Scientist: How does a nanobody grip a surface where greasy side chains lie among charges and backbone groups that need polar partners? The target is a YbaB/EbfC family DNA-binding protein from Rhodococcus.

Target sequence: MLEDVMAGLGEVTAEAMSVDGRVWVQVDGGGGMIALHLAESACRLEAAELSAAILATAHEAARIAARKRDRLLSDLRESFR

Starting nanobody: EVQLVESGGGLVQPGRSLTLSCAASGFTISDYNTGWYRQAPGKQRELVAAIYKGNTIYADSVKGRFTISRDNAKNSIYLQMNSLRPEDTALYYCARARPTGGIVLFLVWGQGTQVTVSS

Co-folded model of the target and the binder:
């Protein structure tokens, strides 16, 4: 259990996509961006719009990563009872 | 119950083609971001291709070689893989993500289908 949880913490990733499907982001367990993919149609956005979409999508992925980490840590706490 | 069943993997020579299929049940594929992911031994799972509404996304390593498509009548998604390379060797997973706000790529997979590209 402990070894499995520690391995799981090291493997945490989270992914998010913008609501229109143009931006896809993957982050690690600390919220660091490890992948960014854009649909071809993203080229039609103004630079400010694209930047905002990327930032918002990355923040959402980071929130998901944090929830996954919290769940693993909660499971670990339960296993020591 | 939500299920995704992958098929079509195999052993192929470099430069050849394969088509992967993913049959979905328990949900309507046009309502969700769906796609293909792959994982090689010792590596993190990575996006290969995704499709949602009128938009497709590809990993840079597969652009121009792979094509994702869907058939709403068969509730299935496909991955056409052309010009295969040894680096494409991986276990390929079909996956579904949630369709709305704060998109969560909650991936529901089956066992995956192995693609091995070797001489």
């Amino acid at each position: 259990m402990l070894e499995d949880v520690m391995a799981g913490l090291g493997e945490v990733t989270a992914e998010a996509m913008s609501v229109d499907g143009r931006v896809w982001v993957q982050v690690d367990g600390g919220g660091g961006m490890i992948a960014l993919h854009l649909a071809e149609s993203a080229c039609r956005l103004e630079a400010a719009e694209l930047s905002a979409a990327i930032l918002a999508t990355a923040h959402e992925a980071a929130r998901i990563a944090a929830r996954k980490r919290d769940r693993l840590l909660s499971d670990l706490r339960e296993s020591f009872r | 119950e939500v299920q995704l069943v992958e098929s079509g993997g195999g052993l192929v020579q470099p430069g050849r083609s394969l088509t992967l299929s993913c049959a979905a049940s328990g949900f309507t594929i046009s309502d969700y971001n769906t796609g293909w992911y792959r994982q090689a031994p010792g590596k993190q799972r990575e996006l290969v291709a995704a499709i949602y509404k009128g938009n497709t996304i590809y990993a840079d390593s597969v652009k121009g070689r792979f094509t994702i498509s869907r058939d709403n009548a068969k509730n299935s998604i496909y991955l056409q893989m052309n010009s295969l390379r040894p680096e494409d060797t991986a276990l390929y997973y079909c996956a579904r993500a949630r369709p709305t706000g704060g998109i969560v790529l909650f991936l529901v997979w089956g066992q995956g289908t192995q693609v091995t590209v070797s001489s």

Colleague: It has to cover the greasy parts without stranding the polar ones. All structures and binding outcomes here are computed, not measured. Numbering runs sequentially along each chain, without an antibody scheme.

Initially, the binder's framework residues Y37 and L47 and its CDR2 residue I57 gather around target W24. Binder N33 rests on target M17, while binder N55 hydrogen-bonds to the target's S41 and D20 backbone.

Scientist: What does K53W/Y58D do in CDR2?

Colleague: It is predicted to impair binding. Binder K53 and Y58 only graze target V19 and H37, respectively, yet the candidate cannot be placed reliably. Such faint contacts don't explain the loss. The starting design remains our template.

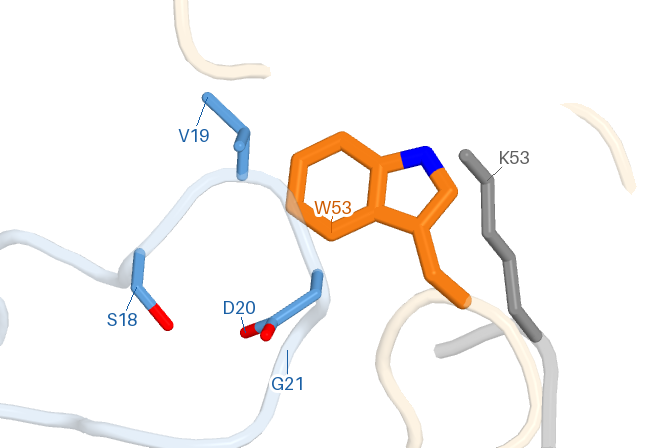
K53W, overlaid on the earlier pose near target S18 to G21, with the old side chain gray, the new one orange and target residues blue. The close-ups each come from a single predicted structure, whose polar contacts are dashed; the text goes by what most predictions agree on, which may be fewer bonds.

Scientist: And I103V/V104W in CDR3?

Colleague: The modelled interface improves, and this becomes the template. Where I103 only skims the surface, V103 settles against target A16 and E60. V104 has no stable partner, but W104 lies against target M17 and V19, pairs backbones with M17 and hydrogen-bonds to the V19 backbone. Tryptophan's broad ring and NH donor plausibly suit this greasy patch with exposed backbone, though neither mutation can take sole credit.

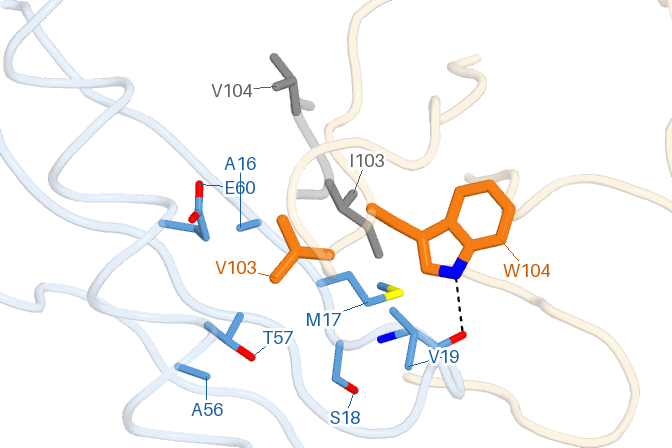
I103V/V104W beside target A16, M17, V19 and E60.

Scientist: What about G102L/W104Y?

Colleague: That candidate is predicted to bind far worse, with no dependable placement. Tyrosine may not reproduce W104's bond to the target V19 backbone, or leucine may restrict the loop where G102 only brushes that same valine.

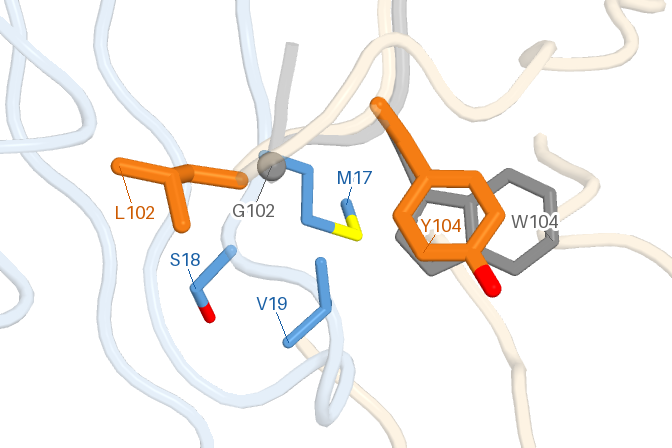
G102L/W104Y near target M17, S18 and V19.

Scientist: How does I57Y fare?

Colleague: The modelled interface deteriorates sharply. Binder I57 nestles among target M17, R22, V23, H37 and A39. With tyrosine the pose is uncertain, suggesting that the ring is too bulky for this niche.

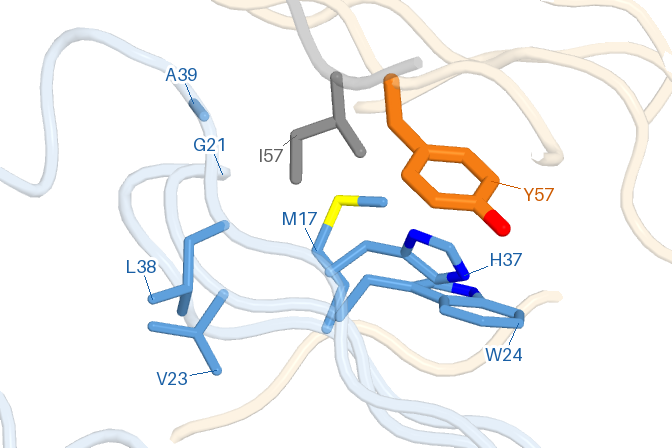
I57Y among target M17, V23, W24, H37 and A39.

Scientist: What happens with V103P?

Colleague: It is predicted to improve binding and is carried forward. Proline keeps valine's contact with target E60 and exchanges A16 for the helical A56 and T57. Its ring may hold CDR3 in a useful shape. Binder L105 shifts from target A16 to E60, and binder R45 gains a salt bridge to target E15, although it also approaches the target's positive K68.

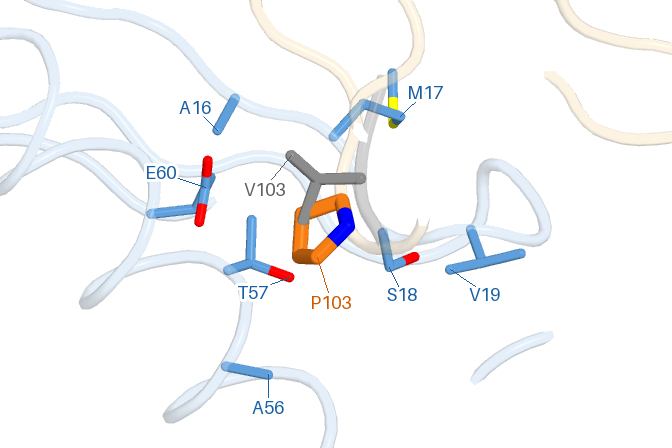
V103P beside target A16, A56, T57 and E60.

Scientist: And I57Y/Y58A on that template?

Colleague: Predicted binding is much worse, and no trustworthy pose emerges. Binder Y58 scarcely reaches target H37, whereas I57 fits against the target's H37 to A39 stretch. Given its effect alone, I57Y is the likelier cause.

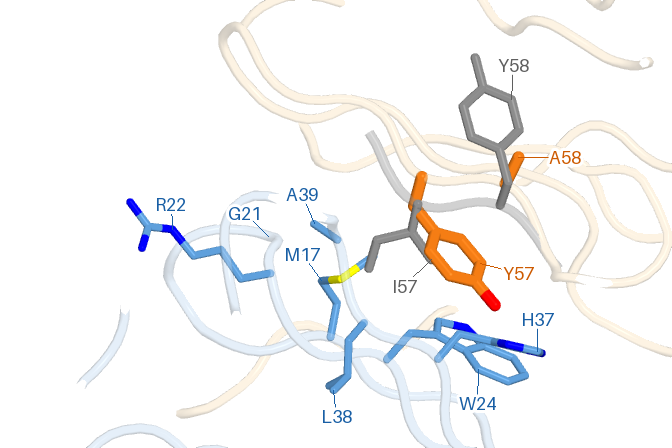
I57Y/Y58A, overlaid on the earlier pose near target W24, H37 and A39.

Scientist: What does P99Q do in CDR3?

Colleague: It is predicted to impair binding severely. Neither residue holds a contact with the target, but binder F106 loses its packing against target W24. Proline may therefore support the interface indirectly by shaping the loop.

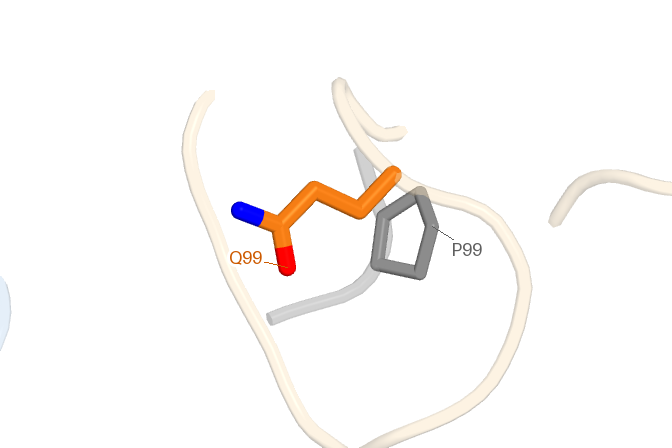
P99Q, with the old binder overlaid on the new pose and no target residue close enough to draw.

Scientist: How about I57E?

Colleague: The modelled interface deteriorates greatly, leaving the binder's position unresolved. Despite the target's positive R22 nearby, glutamate probably pays too much to shed water where isoleucine meets target V23, L38 and A39.

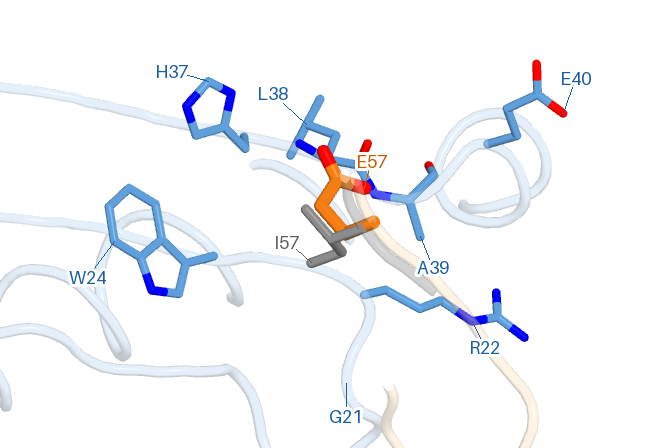
I57E, overlaid on the earlier pose near target R22, H37, L38 and E40.

Scientist: And Y52T/L105K, spanning CDR2 and CDR3?

Colleague: This candidate is expected to bind far worse. Binder Y52 covers target D20 and G21, while threonine reaches only G21. Binder L105 leans on target E60 and I64, but lysine finds no lasting partner, even with that glutamate available. The binder's R45 also loses its salt bridge. Hydrophobic packing may matter more than charge on this helix, though the mutations aren't separated.

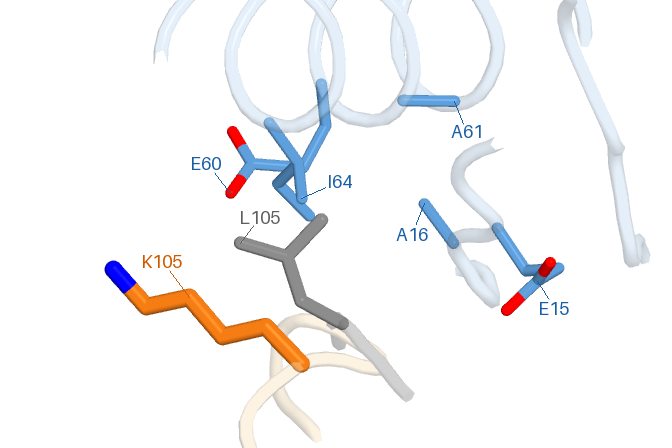
L105K near target E15, E60 and I64.

Scientist: What comes of Y52N/N55R?

Colleague: Predicted binding falls steeply, without a credible pose. In the template, binder Y52 covers target D20 and G21, and binder N55 bonds to the target's D20 backbone and S41. Long arginine may miss the geometry of that short amide, while shrinking Y52 may sacrifice packing.

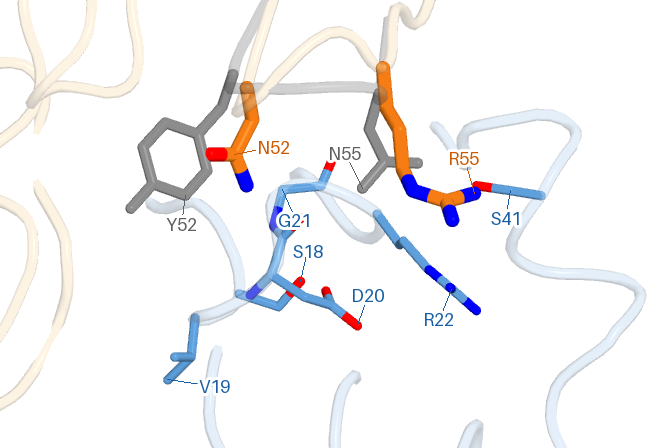
Y52N/N55R, overlaid on the earlier pose near target D20, G21 and S41.

Scientist: What about P103T?

Colleague: It is predicted to bind much worse. Proline sits against target A56, T57 and E60, whereas the threonine candidate has no reliable placement. Similarly shaped valine is tolerated here, so the hydroxyl may be a problem beyond any lost rigidity.

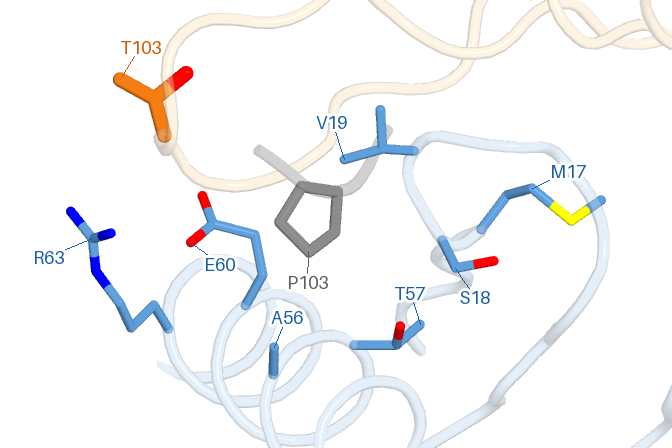
P103T, overlaid on the earlier pose near target A56, T57 and E60.

Scientist: And T100V, also in CDR3?

Colleague: The modelled interface deteriorates markedly. Both residues just brush target E60, and binder I57 loses touch with target M17. The contacts don't account for so large an effect.

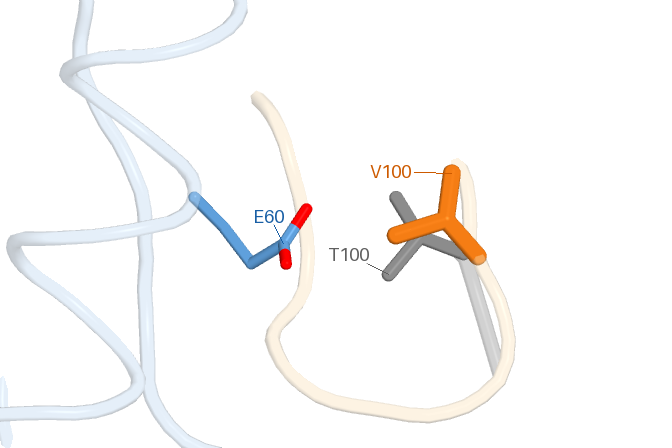
T100V near target E60.

Scientist: How does Y52R/Y58K turn out?

Colleague: It is predicted to impair binding greatly, and the pose becomes uncertain. Flexible cations replace the rings that cover target D20 and G21 and graze target H37. Any attraction to D20 apparently fails to compensate.

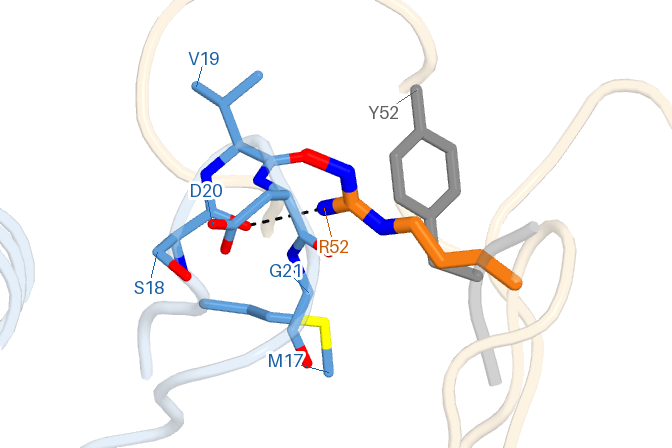
Y52R beside target M17 to G21.

Scientist: What about N33A/P103V, in CDR1 and CDR3?

Colleague: This candidate is predicted to bind better and becomes the template. Alanine largely gives up N33's contact with target M17, and valine keeps only target E60 from proline's partners. Binder N55 gains packing on target G21, while binder Y52 and I57 lose target D20 and M17, respectively. Those contacts don't readily explain the gain. Since proline outperforms valine earlier, N33A may be responsible, but it is never tested alone.

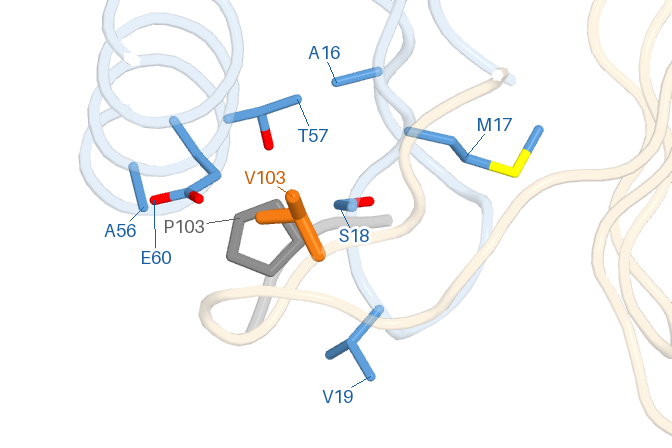
P103V near target A56, T57 and E60.

Scientist: And V103I/W104V?

Colleague: The modelled interface deteriorates badly. Isoleucine still meets target E60, and V104 retains the packing on target M17 and V19 and the backbone pairing. However, tryptophan's bond to the V19 backbone disappears, as do framework contacts with target T13 and Q26. Despite gains elsewhere, this fits a role for the indole, without isolating it.

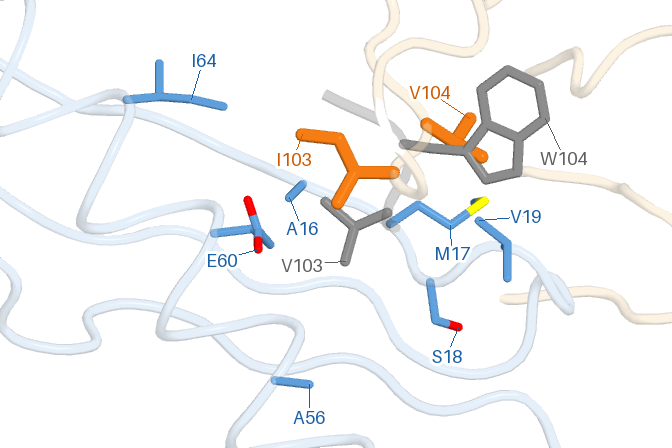
V103I/W104V beside target M17, V19 and E60.

Scientist: What does A50Y/G102N do, in CDR2 and CDR3?

Colleague: Predicted binding is far worse. The small originals hardly reach the target, whereas Y50 presses on target M17 and G21, and N102 hydrogen-bonds to target E60. Meanwhile, binder Y37, Y52 and I57 lose target E15, G21 and R22, respectively. The added bulk may make new contacts by disturbing more useful ones.

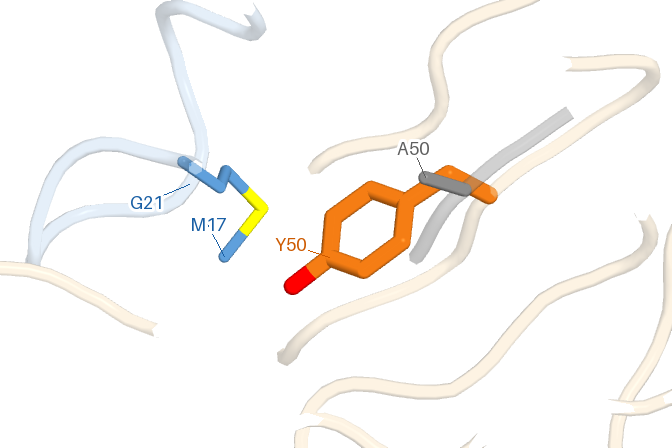
A50Y beside target M17 and G21.

Scientist: Which design comes out best overall?

Colleague: The one carrying N33A/I103V/V104W. It has a confidently modelled interface and is predicted to bind far better than the start.

Final sequence: EVQLVESGGGLVQPGRSLTLSCAASGFTISDYATGWYRQAPGKQRELVAAIYKGNTIYADSVKGRFTISRDNAKNSIYLQMNSLRPEDTALYYCARARPTGGVWLFLVWGQGTQVTVSS

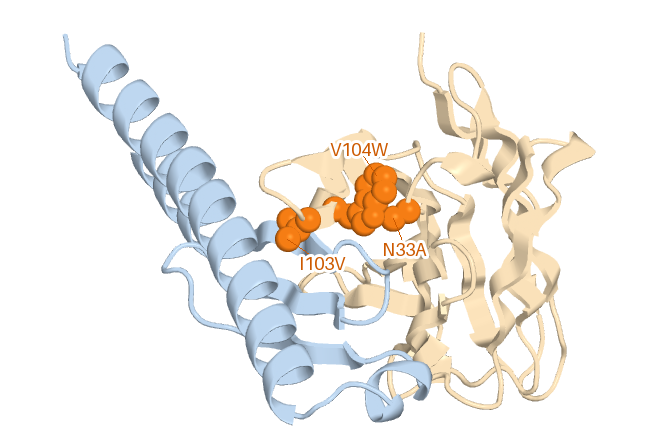
The final complex, with the target pale blue, the binder pale orange and the N33A/I103V/V104W side chains as orange spheres.

Scientist: So what does this target want from a binder?

Colleague: In CDR3, the predictions favor tryptophan at 104 over target M17 and V19, with compact, nonpolar valine or proline at 103 and leucine at 105 against the target helix. Binder W104 and F106 pair backbones with target M17 and E15. Around target W24, the favored binder residues are hydrophobic Y37, L47, I57 and F106. Aromatic Y52 and the short amide of N55 suit the target loop around G21, while framework Q44 packs against target T13 and I34, and framework R45 pairs with target E15. Alanine appears acceptable at binder position 33.

The predictions disfavor tyrosine or glutamate at binder position 57, threonine at 103, and P99Q or T100V, even though those loop positions hardly meet the target. Paired mutations also caution against enlarging A50 or G102, replacing Y58, or putting positive charges at 52, 55 or 105 simply because a target acid lies nearby.